# Side-chain changes in a minibinder against a Synechococcus Hfq-related protein

The binder covered a surface of the Synechococcus Hfq-related domain-containing protein formed by a helix rich in arginine and glutamine, a neighbouring strand bearing a tryptophan, and a loop carrying phenylalanine and threonine. All structures and binding outcomes described here were computed rather than measured.

Target sequence: MFDDATGPNGAAFDTTLPSSRLVQQWIRRQRAVVVVLHQGLRLHGRLLWQDSTALALQLRDGQDPVLVQRRSLALIHPVEVSLETAPRVP

Starting binder, 63 residues: MSREEKIRLIRELMTEAIRIARAKGMSAPAIEHQLLFFENNKLSDEEIDDNLAWARKALRKVQ

Modelled complex:
């Protein structure tokens, strides 16, 4: 049964949140994303999985992922969306 | 393939992938969480197709 598949740790992670669902879609589609940390560090990679505390971000093919703690995350977006002081688009 | 047949197949593929990973002594957090999202949400036809493609890849990777 499906509930048992999440047994040991599933209770803490709300899979119905729209933000979590959007991130899960990016994971499923292997979207390239940009992660911006509070310190201003920007990371480019693909999300492999997520849980209640962290995102697993693979920076290079064949590398182990970096764990990005949610509390350090300022924002995350697909690489197709530019946020760097983009001017108004007419 | 009907929507219902896709849903059954997705579930079967993800469950089998998890079983195989565990039999090999591996954890499968990506598959477990993907299945959790699949089961806990109402999905569009596009999301069903995405999950099916993903599930087939996941099973292939653990074999």
């Amino acid at each position: 049964m499906f509930d048992d598949a999440t047994g040991p740790n599933g209770a803490a992670f709300d899979t119905t949140l729209p933000s979590s669902r959007l991130v899960q879609q990016w994971i499923r589609r292997q979207r390239a994303v940009v992660v911006v940390l509070h310190q201003g560090l920007r990371l480019h990679g693909r999300l492999l999985w997520q849980d209640s505390t962290a995102l697993a971000l693979q920076l290079r093919d064949g590398q182990d992922p970096v764990l990005v703690q949610r509390r350090s995350l300022a924002l995350i977006h697909p690489v197709e969306v530019s946020l760097e002081t983009a001017p108004r688009v007419p | 393939m009907s929507r219902e047949e896709k849903i059954r197949l997705i579930r079967e593929l993800m469950t089998e992938a998890i079983r195989i990973a565990r039999a090999k002594g591996m954890s499968a957090p990506a598959i477990e969480h993907q299945l959790l999202f699949f089961e806990n949400n109402k999905l569009s036809d596009e999301e069903i197709d995405d999950n099916l493609a993903w599930a087939r890849k996941a099973l292939r990777k653990v074999q």

In the starting model, the binder's second helix lay across the target's loop, helix and strand, while its third helix faced target Arg21, Arg28 and Arg29. A script chose the changes. Each variant was built on, and compared with, the best design so far, called the incumbent.

## The connecting loop and the arginine-rich helix

The first variant combined Arg11→Glu/Glu32→Gly/Lys42→Ile. Binder Arg11 and Glu32, in the first and second helices, had no lasting contact with the target, while the backbone of loop residue Lys42 hydrogen-bonded to target Arg21. Per the model, the combination probably lowered affinity sharply, and it was discarded. The binder could no longer be placed reliably. Glycine may have weakened the second helix, but the effects of the changes could not be separated.

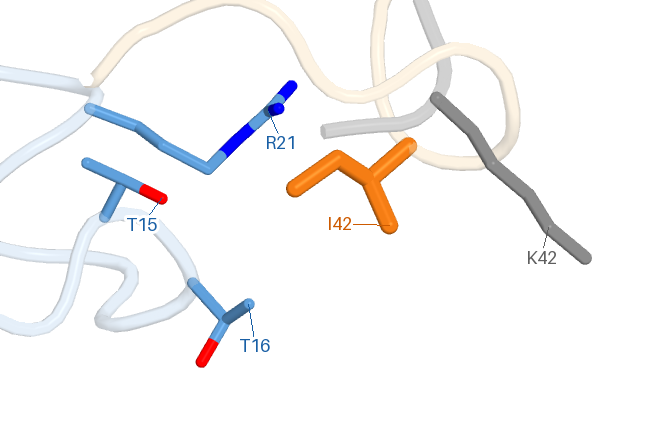
Lys42→Ile beside target Thr15, Thr16 and Arg21, with the old side chain in gray, the new one in orange and target residues in blue. In every panel, a dashed line is a polar contact in that particular model; the text follows the consensus of the predictions, so the two can differ.

Trp54→Tyr replaced a third-helix ring that rested against target Arg28. Its predicted effect on binding, judged against the incumbent, was a reduction, so the starting design stayed. Tyrosine still met Arg28, but its smaller ring may have covered less of the arginine.

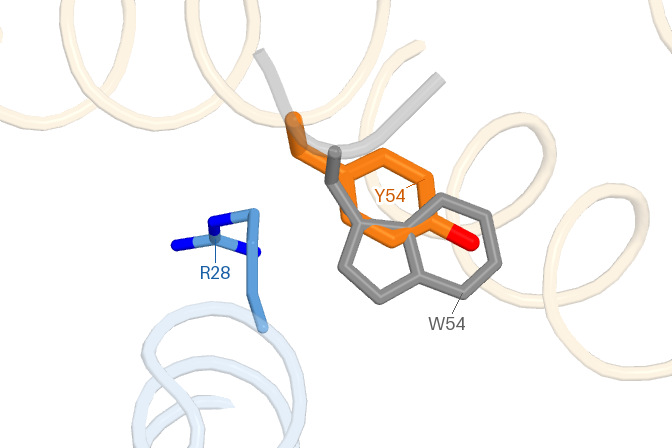
Trp54→Tyr beside target Arg28.

Glu39→Asp shortened a second-helix side chain that had no stable target partner. The variant was predicted to bind about equally and was not kept. Aspartate also stayed clear of the target. Elsewhere, binder His33 lost its hydrogen bond to the backbone of target Gln50, and binder Glu46 its salt bridge to target Arg29, at no evident cost.

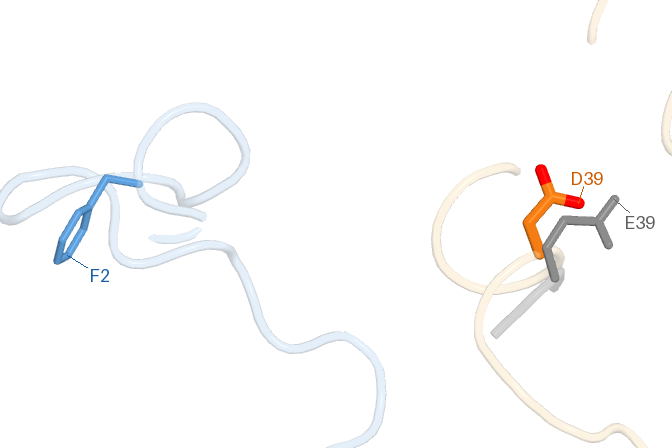
Glu39→Asp, shown with target Phe2.

Glu47→Tyr replaced a third-helix carboxylate that formed a salt bridge with target Arg21. With this change, the modelled complex seemed much more loosely bound, and glutamate was retained. Tyrosine lay against target Arg28 instead. Binder Gln34 lost its hydrogen bond to Arg28 and traded packing against target Gln24 for a hydrogen bond, while binder Asn40 lost its bond to target Thr15. Besides removing a charge pair, the ring probably disturbed the polar contacts around Arg28.

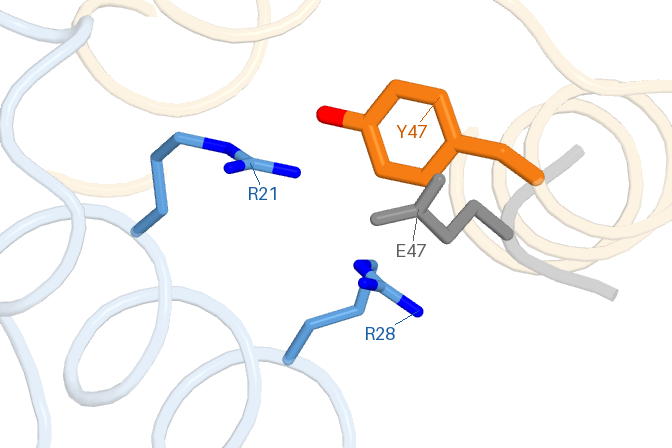
Glu47→Tyr with target Arg21 and Arg28.

## Target Trp49 and the surroundings of target Arg28

The next variant combined Pro29→Ile/Trp54→Tyr/Lys57→Arg. Binder Pro29, in the second helix, only grazed target Trp49. In the third helix, Trp54 lay against target Arg28 and Lys57 just reached target Gln30. Together these changes favored binding in the prediction, and the variant became the incumbent.

Ile29 packed against Trp49, Tyr54 kept the contact with Arg28, and Arg57 hydrogen-bonded to that arginine's backbone. Binder Gln34 also gained a bond to the backbone of target Gln24, and binder Asn51 settled against Arg28. Since Trp54→Tyr alone had been unfavorable, the gain plausibly came from one or both of its companions.

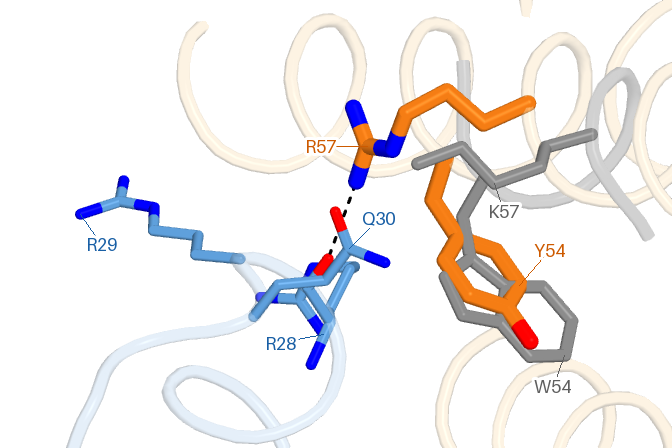
Lys57→Arg/Trp54→Tyr with target Arg28, Arg29 and Gln30.

Asn51→Trp enlarged the third-helix residue that now touched target Arg28. According to the model, it probably lowered affinity greatly, and asparagine stayed. Tryptophan still touched Arg28, but binder Asp50 no longer packed there, and the links from binder Asn40 to target Thr15 and from binder Glu46 to target Arg29 were lost. The bulky indole may have crowded its neighbours out of position.

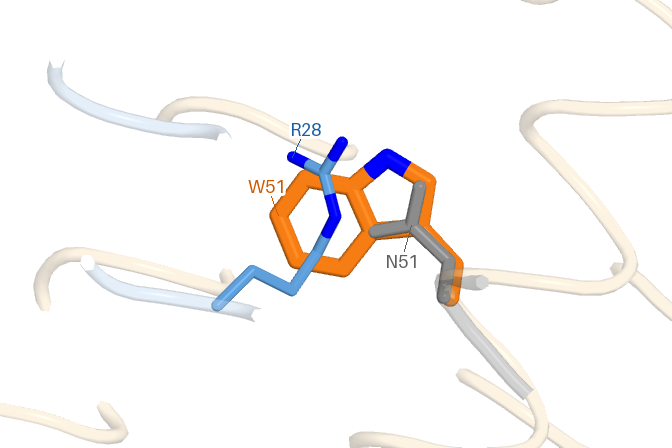
Asn51→Trp beside target Arg28.

## The second helix and its adjoining loop

Gln34→Leu removed a second-helix amide that packed against target Gln24 and Arg28 and hydrogen-bonded to both, reaching Gln24 through its backbone. The computed effect on binding was a large reduction, and the change was dropped. Leucine kept only the packing against Arg28. Binder His33 and Arg57 gained contact with target Trp49 and Gln30, respectively, but binder Phe37 left target Arg21 and binder Asn40 lost its bond to target Thr15. A hydrocarbon apparently could not stand in for an amide that both donates and accepts hydrogen bonds.

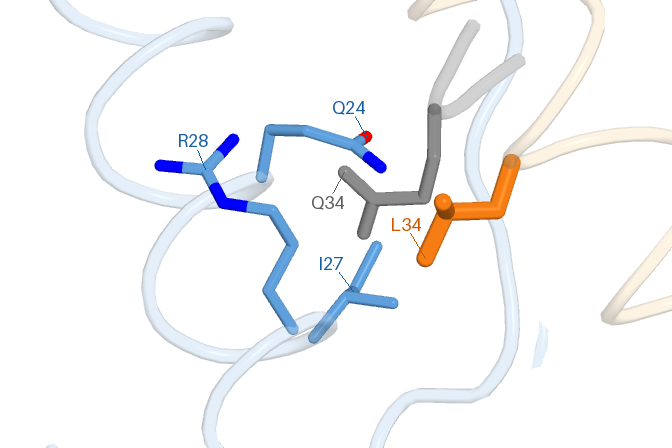
Gln34→Leu with target Gln24, Ile27 and Arg28.

His33→Gln/Phe37→Ser/Tyr54→Gln altered both contacting helices. His33 had bonded to the backbone of target Gln50, Phe37 had nestled among target Phe13, Thr15, Ser20, Arg21 and Gln24, and Tyr54 had covered target Arg28. The variant was predicted to bind far worse and was rejected. No dependable arrangement of the complex emerged. Removing so much ring surface at once may have been responsible, but no single change could be blamed.

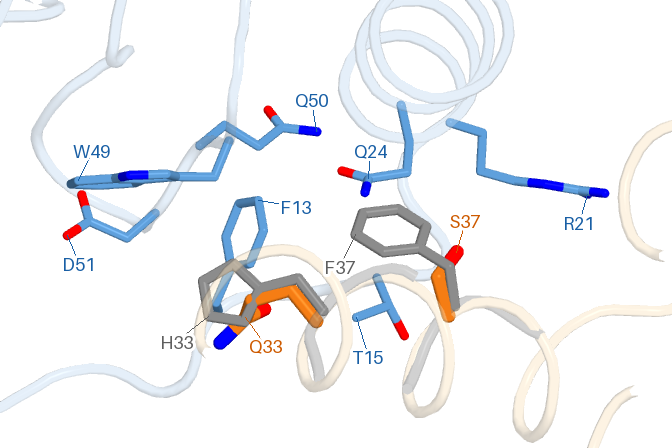
Phe37→Ser/His33→Gln laid onto the incumbent's pose, with target residues including Phe13, Arg21, Gln24 and Gln50.

Leu43→Met changed a loop residue that only brushed target Arg21. The modelled complex seemed just as tightly bound, and leucine was kept. Methionine made the same marginal contact, suggesting that an exchange between similar hydrophobic side chains mattered little at this edge.

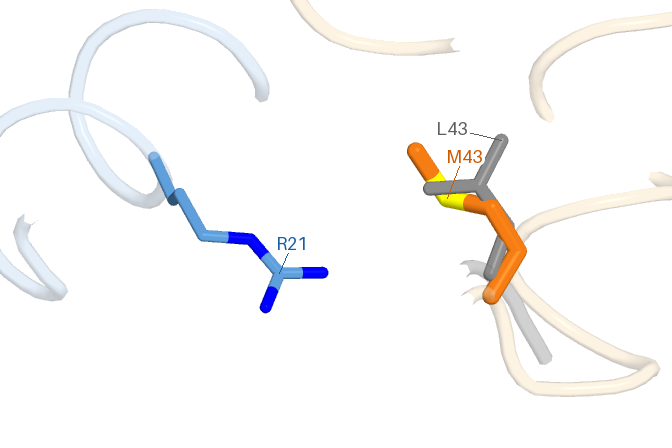
Leu43→Met near target Arg21.

His33→Asn/Phe37→Tyr/Asp50→Gln changed the histidine bonded to target Gln50 and the phenylalanine lying between the target's loop and helix. It also replaced a third-helix aspartate that formed salt bridges with target Arg28 and Arg29. This set strongly disfavored binding in the calculation and was not adopted. The binder's position became uncertain, leaving no contacts to interpret. Shorter reach at position 33, an added hydroxyl at 37 and lost charge at 50 were all possible causes.

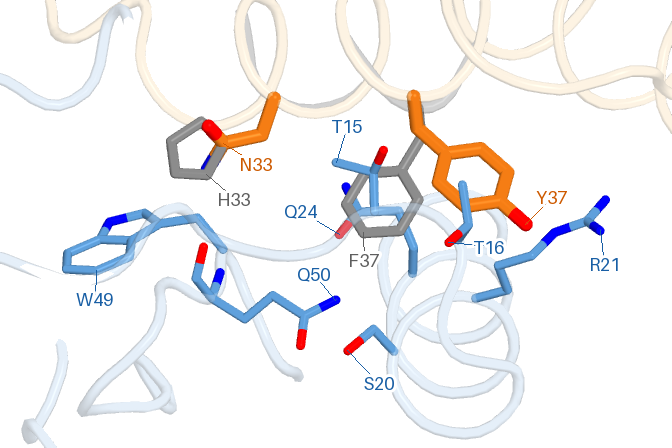
Phe37→Tyr/His33→Asn overlaid on the incumbent's pose, with target residues including Thr15, Arg21, Gln24 and Gln50.

## The target's strand and the interface margin

Ile29→Pro restored the starting residue where isoleucine packed against target Trp49. Per the model, this probably lowered affinity, so Ile29 was carried forward. Proline still packed against Trp49, and the contacts alone did not explain the difference. Isoleucine may have fitted the indole better or suited the helix better. The reversal did isolate Ile29 as a contributor to the earlier gain.

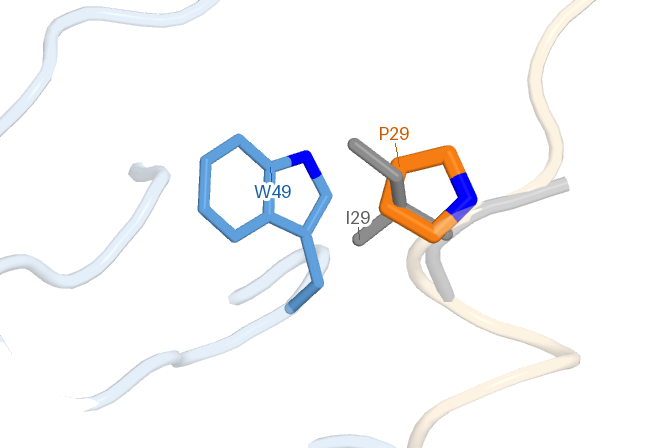
Ile29→Pro beside target Trp49.

His33→Gln, now alone, replaced the ring that hydrogen-bonded to the backbone of target Gln50. Its predicted effect on binding was an improvement, and the variant became the incumbent. Glutamine preserved that bond and added packing against target Gln24 and Gln50. Its flexible side chain probably reached the strand while fitting more closely against the adjacent helix.

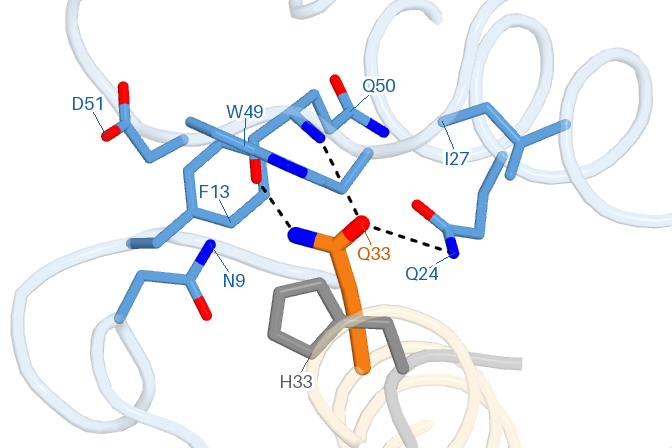
His33→Gln with target residues including Phe13, Gln24, Trp49 and Gln50.

Glu39→Lys reversed the charge of a second-helix residue without a persistent target contact. The variant was expected to bind about equally, and glutamate remained. Lysine found no partner either. Together with the aspartate result, this suggested that position 39 lay outside the working interface.

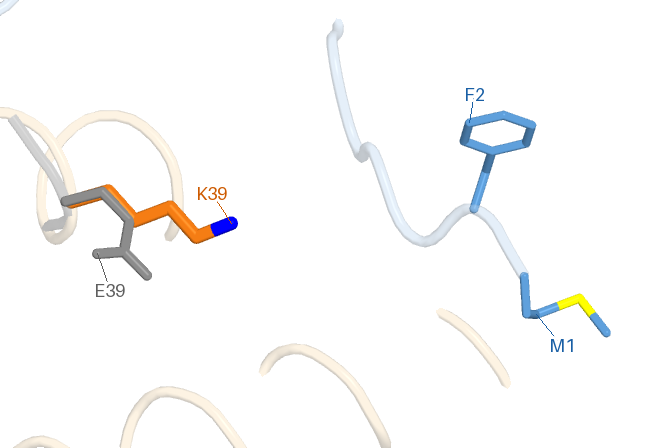
Glu39→Lys, shown with target Met1 and Phe2.

## Along the target's helix

Arg11→Ala/Glu47→Arg/Asn51→Asp redistributed the binder's charge. Arg11 had no regular target contact, Glu47 paired with target Arg21, and Asn51 touched target Arg28. With these changes the computed complex seemed about as tightly bound, and the incumbent stood.

Arg47 packed against target Gln25 but sat near the like charge of target Arg29, while binder Asp51 formed a salt bridge with Arg28. Binder Ala30 and Gln33 gained contact with target Trp49, and Gln33 gave up its earlier packing. The new salt bridge may have offset the lost one, although no variant tested this separately.

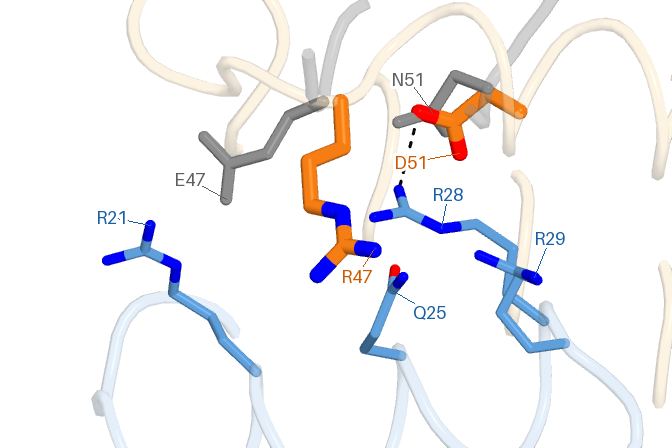
Glu47→Arg/Asn51→Asp with target Arg21, Gln25, Arg28 and Arg29.

Asn51→Tyr put a phenol where asparagine lay against target Arg28. The change had a neutral influence on predicted binding and was not kept. Tyrosine both packed against Arg28 and hydrogen-bonded to it, without the neighbouring losses seen with tryptophan. The site seemed to have room for a single ring, though the added bond brought no clear benefit.

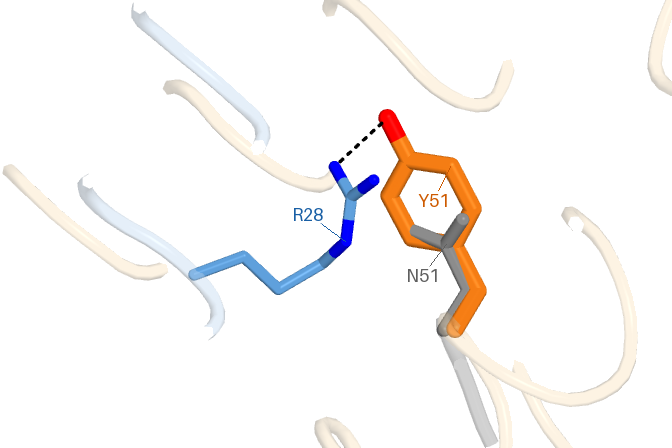
Asn51→Tyr beside target Arg28.

Gln34→His exchanged the amide bonded to target Gln24 and Arg28 for an imidazole. The model indicated that this probably lowered affinity steeply, and glutamine stayed. Histidine packed against target Gln24, Ile27 and Arg28 and bonded to the Arg28 backbone, but the original hydrogen bonds were gone, and binder Gln33 stopped packing against target Gln50. As with leucine, the likely problem was the loss of glutamine's particular bonding geometry.

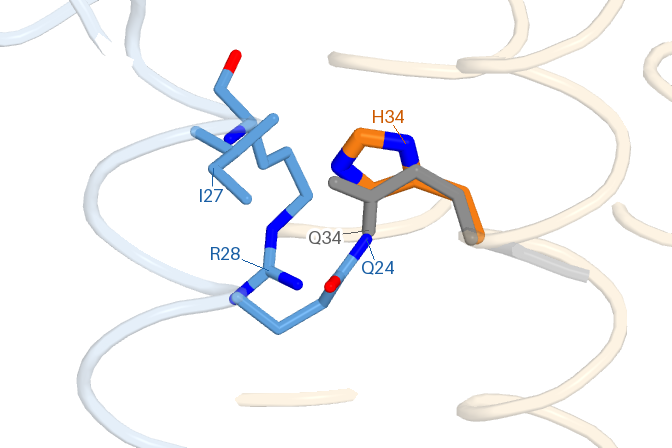
Gln34→His with target Gln24, Ile27 and Arg28.

Ile29→Lys/Gln34→Ser/Asn51→Leu replaced the isoleucine on target Trp49, the glutamine spanning target Gln24 and Arg28, and the asparagine beside Arg28. The variant was predicted to bind much worse and was set aside. The model gave no trustworthy placement. Serine was probably too short to make glutamine's bonds, in keeping with the other results at position 34, but the accompanying changes may also have contributed.

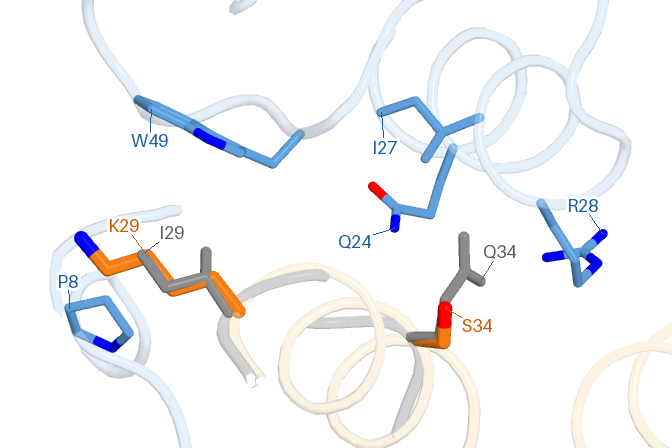
Gln34→Ser/Ile29→Lys superimposed on the incumbent's pose, with target residues including Gln24, Arg28 and Trp49.

Arg57→Thr shortened the third-helix residue that hydrogen-bonded to the backbone of target Arg28. Judged against the incumbent, the computed effect on binding was neutral, and arginine was retained. Threonine made no sustained target contact, which suggested that this peripheral bond contributed little.

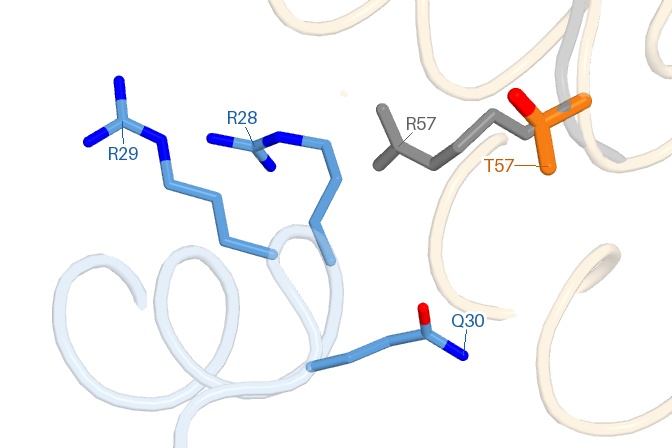
Arg57→Thr with target Arg28, Arg29 and Gln30.

Phe37→Thr put a small polar side chain in place of the ring that lay among target Phe13, Thr15, Ser20, Arg21 and Gln24. With this change, the modelled complex seemed more tightly bound, and the variant became the incumbent. Threonine touched only Gln24. Binder Gln33 shifted its packing from target Gln24 and Gln50 to target Phe13 and Trp49, and binder Gln34 gained a hydrogen bond to the Gln24 side chain. Despite its broad contacts, the ring may have kept these glutamines from seating well.

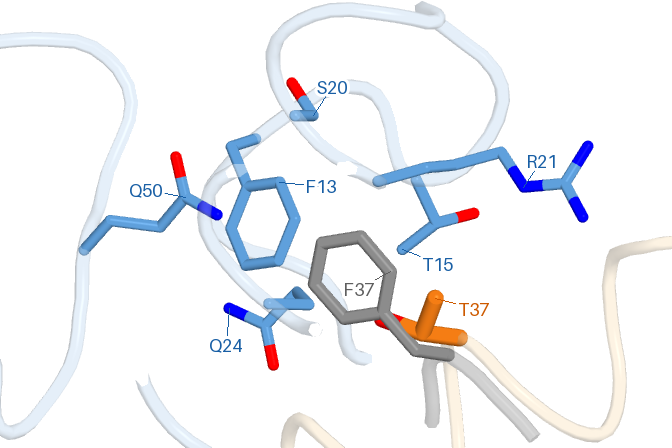
Phe37→Thr with target Phe13, Thr15, Ser20, Arg21, Gln24 and Gln50.

## The whole interface

The best design overall carried Pro29→Ile/His33→Gln/Phe37→Thr/Trp54→Tyr/Lys57→Arg. It was predicted to bind far better than the starting design, and its interface was modelled with confidence.

Final binder: MSREEKIRLIRELMTEAIRIARAKGMSAIAIEQQLLTFENNKLSDEEIDDNLAYARRALRKVQ

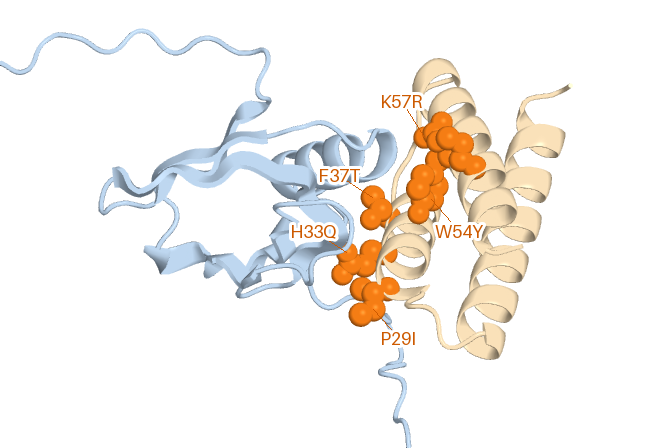
The final complex, with the target in pale blue, the binder in pale orange and the side chains that differ from the start as orange spheres.

On the binder's second helix, the predictions favored glutamine at position 34, hydrogen-bonded to target Gln24 and Arg28, and every variant that replaced it fared far worse. They also favored glutamine at 33 to reach the backbone of target Gln50, hydrophobic isoleucine at 29 against target Trp49, and compact threonine over phenylalanine at 37. Binder Asn40 and Asn41 bonded to target Thr15, but neither was varied.

On the third helix, the favored design met target Arg21 with Glu47 and target Arg28 and Arg29 with Asp50, although Asp50 was never changed alone and Glu47 was replaceable in one combination. An aromatic ring at 54 covered Arg28, with tryptophan preferred to tyrosine in the only direct comparison. Binder positions 39, 43 and 57 tolerated the single changes tried. The predictions argued against proline at 29, leucine or histidine at 34, tyrosine at 47 and tryptophan at 51, and generally favored well-placed amides and complementary charge over added bulk around target Arg28.